Target, the archaeal DNA/RNA-binding protein Alba: MSEERRIIFIGKKPLHAYVRAVVMAMEEGERAIQLVARGATISRAVDVAEVCRRRNGHIAQGLPETVAIEHLECGSEELPTDEGKMRTVSVLKINLTGSGDVPQAEEE

Starting antibody Fv: VH: QVQLVQSGAEVKKPGSSVKVSCKASGGSFDNYEISWVRQAPGQGLEYLGWIFIYDGDTKYNEKFKGRVTITADKSTSTAYMELSSLRSEDTAVYYCARESYYLLSPGDTSYYWGQGTMVTVSS VL: DVVMTQSPLSLPVTLGQPASISCRSSQSLVDILGENFLYWFQQRPGQSPRRLIYKTKPGRSGVPDRFSGSGSGTDFTLKISRVEAEDVGVYYCMQDYRDPPTFGQGTKLEIK

In silico complex, binder last:
Amino acid sequence: MSEERRIIFIGKKPLHAYVRAVVMAMEEGERAIQLVARGATISRAVDVAEVCRRRNGHIAQGLPETVAIEHLECGSEELPTDEGKMRTVSVLKINLTGSGDVPQAEEE
Amino acid sequence: QVQLVQSGAEVKKPGSSVKVSCKASGGSFDNYEISWVRQAPGQGLEYLGWIFIYDGDTKYNEKFKGRVTITADKSTSTAYMELSSLRSEDTAVYYCARESYYLLSPGDTSYYWGQGTMVTVSS
Amino acid sequence: DVVMTQSPLSLPVTLGQPASISCRSSQSLVDILGENFLYWFQQRPGQSPRRLIYKTKPGRSGVPDRFSGSGSGTDFTLKISRVEAEDVGVYYCMQDYRDPPTFGQGTKLEIK
Repeated sequence: MSEERRIIFIGKKPLHAYVRAVVMAMEEGERAIQLVARGATISRAVDVAEVCRRRNGHIAQGLPETVAIEHLECGSEELPTDEGKMRTVSVLKINLTGSGDVPQAEEE
Repeated sequence: QVQLVQSGAEVKKPGSSVKVSCKASGGSFDNYEISWVRQAPGQGLEYLGWIFIYDGDTKYNEKFKGRVTITADKSTSTAYMELSSLRSEDTAVYYCARESYYLLSPGDTSYYWGQGTMVTVSS
Repeated sequence: DVVMTQSPLSLPVTLGQPASISCRSSQSLVDILGENFLYWFQQRPGQSPRRLIYKTKPGRSGVPDRFSGSGSGTDFTLKISRVEAEDVGVYYCMQDYRDPPTFGQGTKLEIK
């Protein structure tokens, strides 16, 4: 088992909201992050991870010098629908690790 | 079959606080994102804040900074919004609204609103 | 805050005719993946709002086919192909791209 990782759940919000959550966590010293996504949000989690790794865009420039995708884990979960029925849902977990210096804070 | 039932109407004096409840039934409460939105009489909609029930993460509209607190109680499947230092301009219907954190079914974009809670602030 | 501007604010329509409501944002609502974080809500008289359009896409469950959304970036449109009596109410656009989410002023649709 690797170290404990700060979990960031990827939902339906704009991509930049999740990138900002990663930036804030790493600025607080939490360099080991796990993105968790289910069903239709899985592709968004991959996009968040890639934006972070590539440092793509203004918000991602607040990340440490290097952000690596260390591990991908996929699986399935049984989750209730709004009607109460159980459904099998795909799950993806993405481990991100930041290394190097964090840039100085920028103004919006 | 998801329902959101809000607490009843309240009449408050300026300077006091109000706490509105939003009880969910059906679905999985832990996976809800709950938003709070208000509507002054004859006016449009205004966002107050948001909570993700699973981890308790919150965001607030900075317009209300320091006056709005959003919480949840998983054991009763109830979310709360508290607005402090009430002013007459806070007179409005307050709504909770919920969306699931994830899409379980293809095309499921359901978004449920509570019935609204009238809060009247007057001396 | 992102300012959302709707037009018209009052929209009288003859039953069976089309209706169109415009919404313009002060900032782009499209992310780098091409998704537009623009939503449309309907509030019938005396009722809570309900969501008609999710990220500019037409609603699927519980929303009639006559409602559609379009647009990208800063300019968006809600269309009703054939207005029915039950469509009376106030329509709001909302952005959820930048905090805080903000709504347009509303468009009151009436049958003339």

The site on Alba comprised an exposed F9, a basic loop (I10 to P14), nearby helices bearing L15, A40 and R44, and a stretch from L79 to V89 containing acidic D82. Residues are numbered sequentially along each chain, and contact partners belong to Alba. Structures and outcomes alike were computed rather than measured, so every statement about binding is a prediction. Each candidate was built on and compared with the baseline, the best design up to that point.

Heavy-chain Y101→I / heavy-chain L104→D / light-chain Y97→F replaced residues lying against F9 to G11, L79 and T81, and P14 and H16, respectively. The candidate ranked far lower. It could not be placed reliably, so contacts offered no explanation.

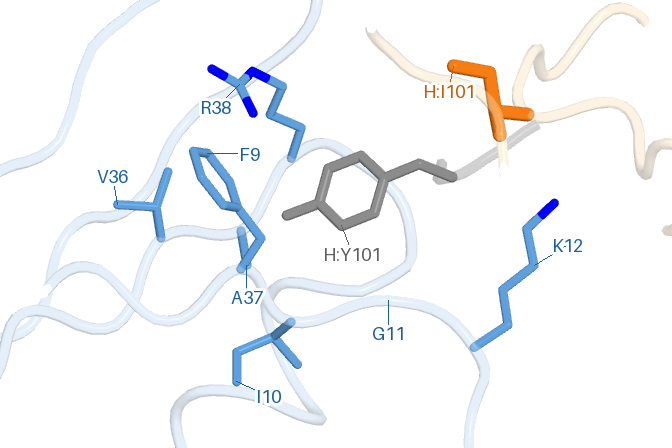
Heavy-chain Y101→I overlaid on the earlier pose near Alba F9 to K12, with the old side chain gray, the new one orange and target residues blue. Only one of the repeated predictions is pictured each time, with dashes for its possible hydrogen bonds; some don't hold up in repeat predictions, and the text doesn't count them.

Heavy-chain Y102→F removed the hydroxyl from a CDR-H3 ring resting on R38 and L79. The swap was predicted to be tolerated, but was not kept. Phenylalanine retained both contacts, suggesting that the hydroxyl added little.

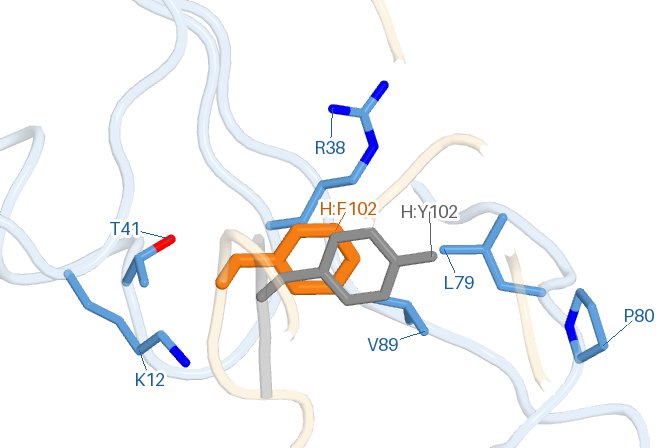
Heavy-chain Y102→F beside Alba R38 and L79.

Heavy-chain S100→I / heavy-chain L104→Y / light-chain Y97→N changed residues whose backbones hydrogen-bonded to K12, R87 and H16, respectively. Computed binding went down sharply. No dependable pose emerged, and the loss could not be assigned to one swap.

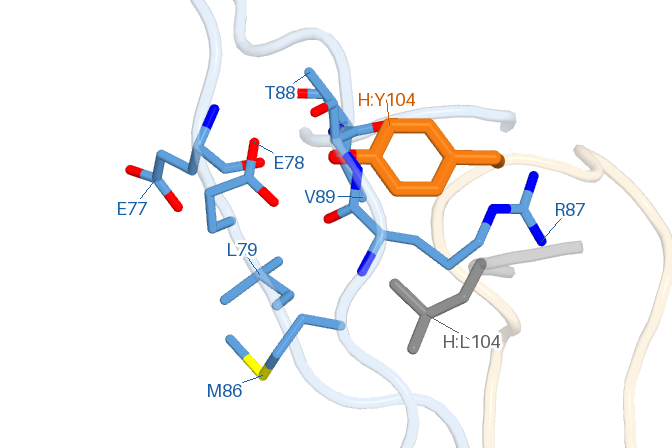
Heavy-chain L104→Y overlaid on the earlier pose near Alba L79, R87 and V89.

Heavy-chain L103→A shortened a CDR-H3 side chain touching K12 and A40. This candidate ranked higher and became the baseline. The alanine formed a backbone-to-backbone hydrogen bond with A40, and heavy-chain Y102 bonded to the P80 backbone. The loop may have settled more favorably, although the A40 bond had also appeared with leucine, without benefit.

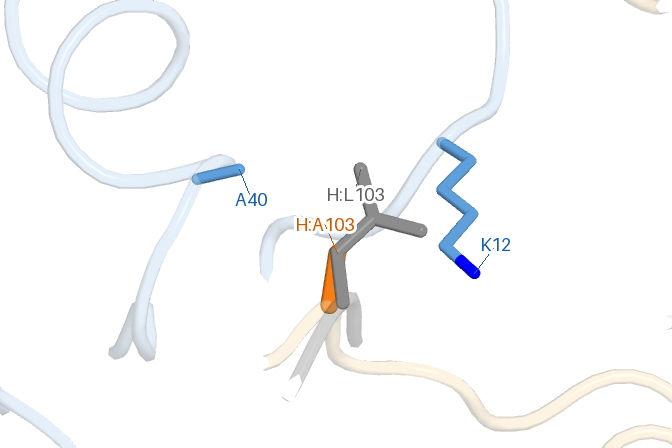
Heavy-chain L103→A beside Alba K12 and A40.

In heavy-chain N31→T / R98→G / E99→D, the asparagine had grazed L79, while the arginine and glutamate had formed salt bridges with D82 and K12. The result was inferior by the score. Aspartate kept the K12 bridge but not the packing, and the other two positions made no stable contact. Losing the D82 charge pair plausibly contributed.

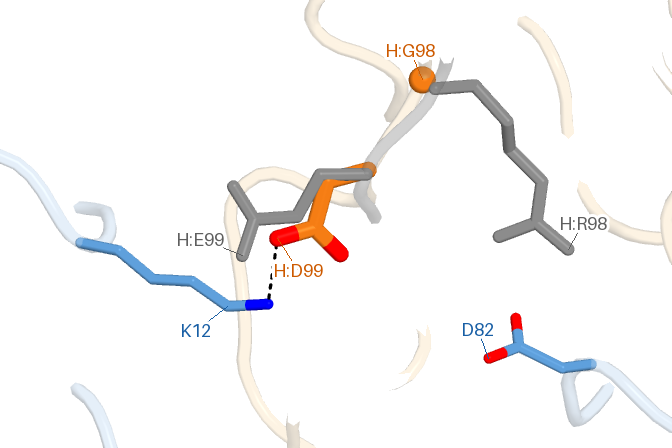
Heavy-chain R98→G / E99→D with Alba K12 and D82.

Heavy-chain Y101→F / Y102→F altered rings that lay on F9 to G11 and on R38 and L79, and that hydrogen-bonded to the F9 and P80 backbones. The rank held about level, leaving the baseline in place. Both bonds disappeared and heavy-chain F102 shifted toward F9 and A37, so ring packing probably mattered more than the hydroxyls.

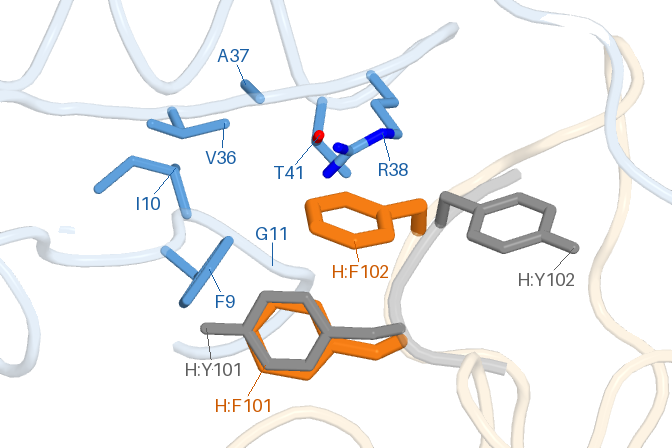
Heavy-chain Y101→F / Y102→F near Alba F9, G11, A37 and R38.

Heavy-chain Y102→F / heavy-chain S105→Y / light-chain D96→G changed the ring on R38 and L79, plus residues that only brushed A40 and P14. Computed binding went up, and all three swaps were carried forward. The phenylalanine covered F9, I10, A37 and R38, the tyrosine met R87, and the glycine stayed marginal. Heavy-chain E33 also gained a salt bridge with K13. Since the phenylalanine had been neutral before, the gain probably required at least one of its companions.

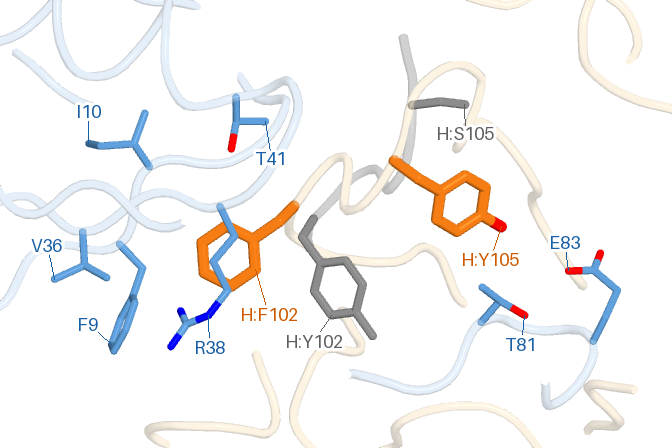
Heavy-chain Y102→F / S105→Y near Alba F9, R38, T81 and E83.

Heavy-chain S100→N / A103→F enlarged residues bonded through their backbones to K12 and A40. The pair was about equal to the baseline by the score and was not retained. Both bonds survived, as expected of main-chain interactions, while the ring's added packing on K12 and T41 brought no evident net benefit.

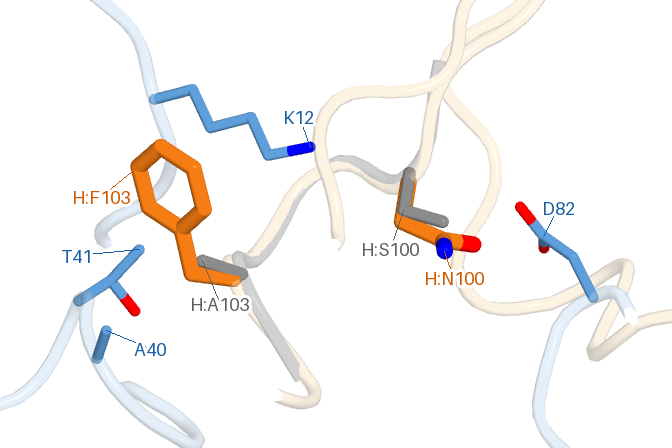
Heavy-chain S100→N / A103→F with Alba K12, A40 and T41.

Heavy-chain W50→E / L104→R put charges where tryptophan had touched K13 and leucine had touched R38, L79 and V89. Computed binding scarcely moved, and the baseline stood. Glutamate paired with K13 and arginine with D82, but these salt bridges may only have repaid the lost packing and the cost of removing water from the charges.

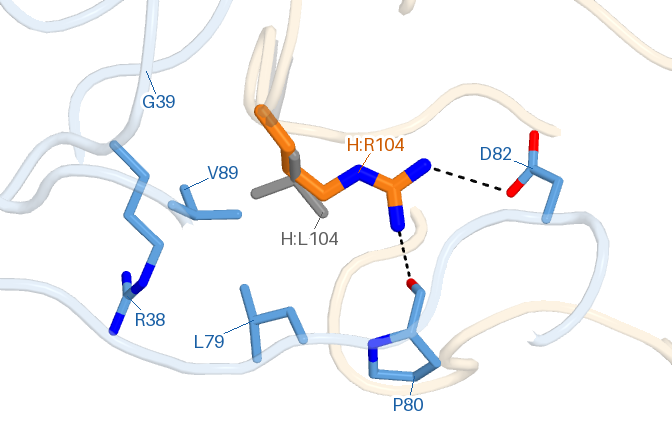
Heavy-chain L104→R near Alba L79, P80, D82 and V89.

Heavy-chain Y32→T / heavy-chain S110→R / light-chain F37→W replaced two residues at the fringe of D82 and a ring on K13 and P14. The set was predicted to be tolerated and was not adopted. Tryptophan extended to K12 and R44, and the arginine bridged to D82. However, heavy-chain R98 lost its own D82 bridge, suggesting an exchange of partners with little gain.

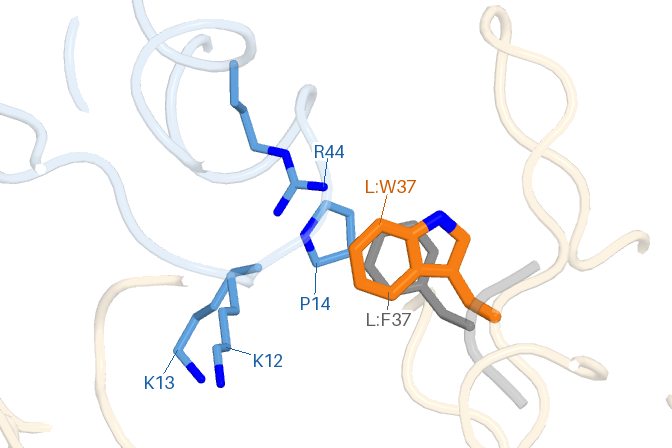
Light-chain F37→W beside Alba K12, K13, P14 and R44.

Heavy-chain S100→W / heavy-chain Y101→E / light-chain F37→W changed residues that together held F9 through P14. The combination was predicted to be severely damaging, and no trustworthy pose was obtained. Light-chain W37 had been accommodated earlier, which cast suspicion on the bulk or the lost ring in CDR-H3.

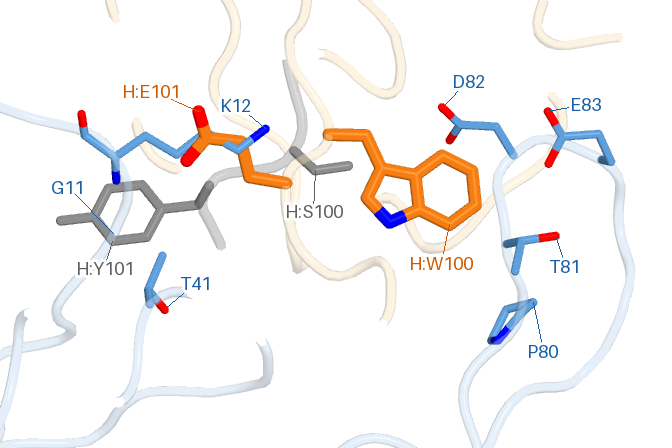
Heavy-chain S100→W / Y101→E overlaid on the earlier pose near Alba G11, K12 and D82.

Heavy-chain Y54→L / Y111→Q removed one tyrosine on F9 and another with no lasting target contact. The candidate was superior by the score and became the baseline. Leucine still covered F9, glutamine made no stable contact, and heavy-chain Y101 gained a hydrogen bond to Y18. An aliphatic group appeared sufficient against F9, though neither swap was tested alone.

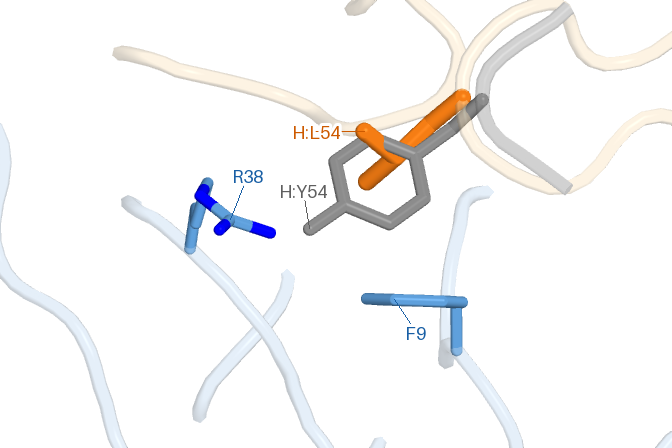
Heavy-chain Y54→L near Alba F9 and R38.

Heavy-chain A103→N introduced an amide where alanine had sat against K12 and A40. It ranked lower. The local contacts persisted, but heavy-chain E99 lost its salt bridge with K12. A polar group here may have disturbed the lysine's surroundings; size alone seemed an unlikely cause, as phenylalanine had fitted.

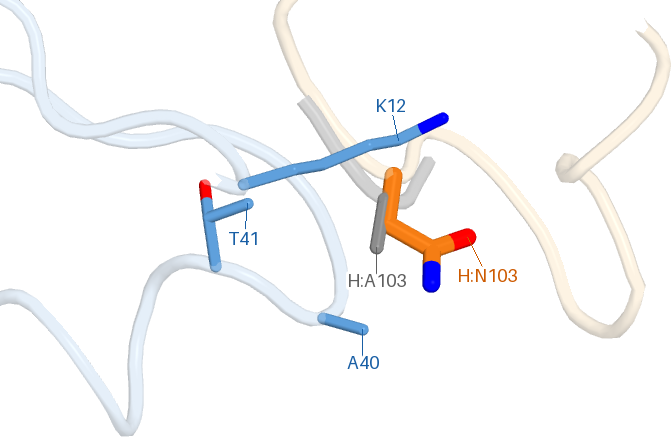
Heavy-chain A103→N beside Alba K12, A40 and T41.

Heavy-chain S100→N / light-chain L33→V / light-chain P100→V involved a serine bonded to K12, a leucine on L15 and D47, and a proline without a regular partner. Together they were predicted to be advantageous and entered the baseline. Asparagine kept the backbone bond, light-chain V33 touched only L15, and light-chain V100 remained unengaged. Heavy-chain Y101 gained packing on K13 and Y18. That packing, or withdrawing a nonpolar group from charged D47, may have helped, but no swap could be credited individually.

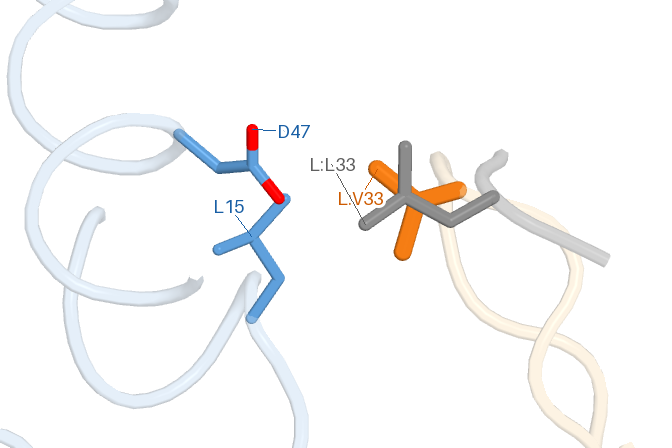
Light-chain L33→V with Alba L15 and D47.

Heavy-chain D55→F placed a ring where aspartate had touched F9. Computed binding went down. The ring also met F9, but heavy-chain Y101 lost its packing on K13 and Y18, suggesting that the added bulk unsettled the central tyrosine.

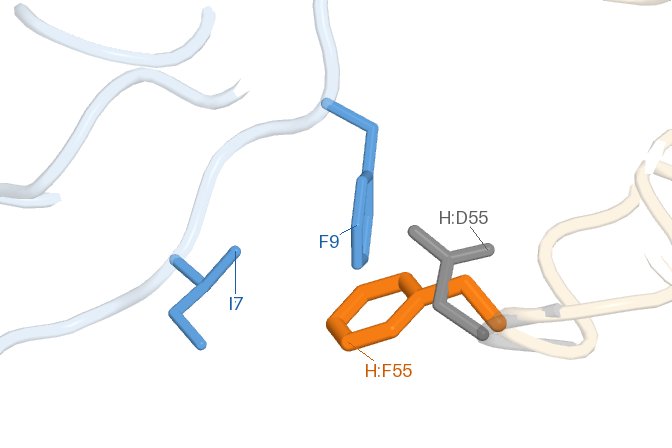
Heavy-chain D55→F near Alba I7 and F9.

Heavy-chain Y101→F modified the residue lying on F9, G11, K13 and Y18 and hydrogen-bonding to Y18. The rank was essentially unchanged, so tyrosine stayed. Phenylalanine preserved most of the packing and the backbone bond with K12, implying that the Y18 bond was dispensable.

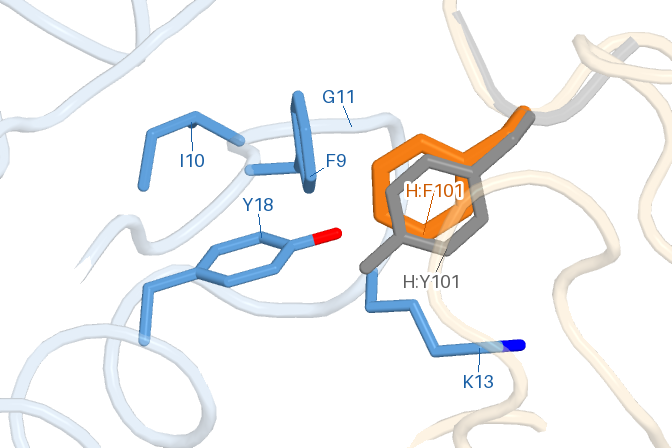
Heavy-chain Y101→F among Alba F9, G11, K13 and Y18.

Light-chain I32→L moved the branch point of a side chain resting on L15. The swap was predicted to be tolerated and was not carried forward. Leucine reached H16 as well as L15, and either hydrophobic shape appeared adequate.

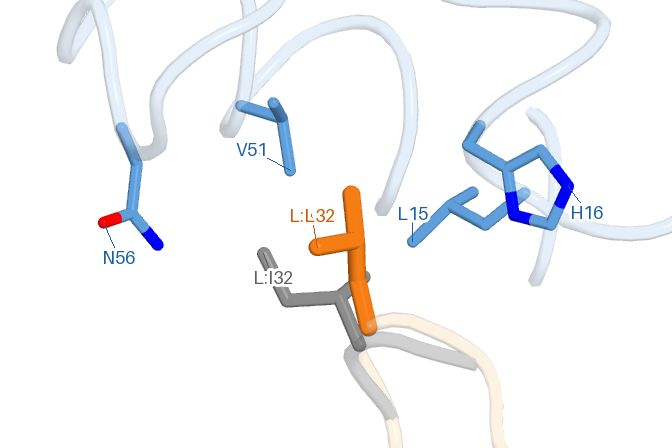
Light-chain I32→L beside Alba L15 and H16.

The best design overall ranked far higher than the start and had a confidently predicted interface. It carried heavy-chain Y54→L / S100→N / Y102→F / L103→A / S105→Y / Y111→Q and light-chain L33→V / D96→G / P100→V.

Final sequence: VH: QVQLVQSGAEVKKPGSSVKVSCKASGGSFDNYEISWVRQAPGQGLEYLGWIFILDGDTKYNEKFKGRVTITADKSTSTAYMELSSLRSEDTAVYYCARENYFALYPGDTSQYWGQGTMVTVSS VL: DVVMTQSPLSLPVTLGQPASISCRSSQSLVDIVGENFLYWFQQRPGQSPRRLIYKTKPGRSGVPDRFSGSGSGTDFTLKISRVEAEDVGVYYCMQGYRDVPTFGQGTKLEIK

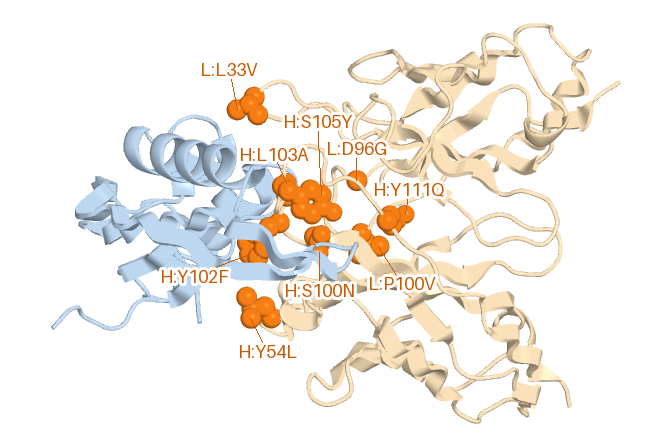
The final complex, with Alba pale blue, the antibody pale orange and side chains that differ from the start as orange spheres.

Against Alba, the predictions favored an interface centered on heavy-chain CDR-H3. Positions 101 and 102 were best served by aromatic rings around F9, with hydroxyls optional, while backbone bonds held K12 and A40. Alanine outranked leucine and asparagine at heavy-chain 103, and leucine at 104 and tyrosine at 105 covered the L79 to V89 stretch. Heavy-chain E33, E99 and R98 supplied opposite charges for K13, K12 and D82. Aliphatic light-chain residues 32 and 33 met L15, and a ring at light-chain 37 covered K13 and P14.

The predictions disfavored asparagine at heavy-chain 103, phenylalanine at heavy-chain 55 and a combination that removed heavy-chain R98. Extra salt bridges did not ensure a higher rank. The largest losses came from combined swaps that removed the ring at heavy-chain 101 or put a bulky hydrophobic residue at heavy-chain 100, although neither change was tested alone.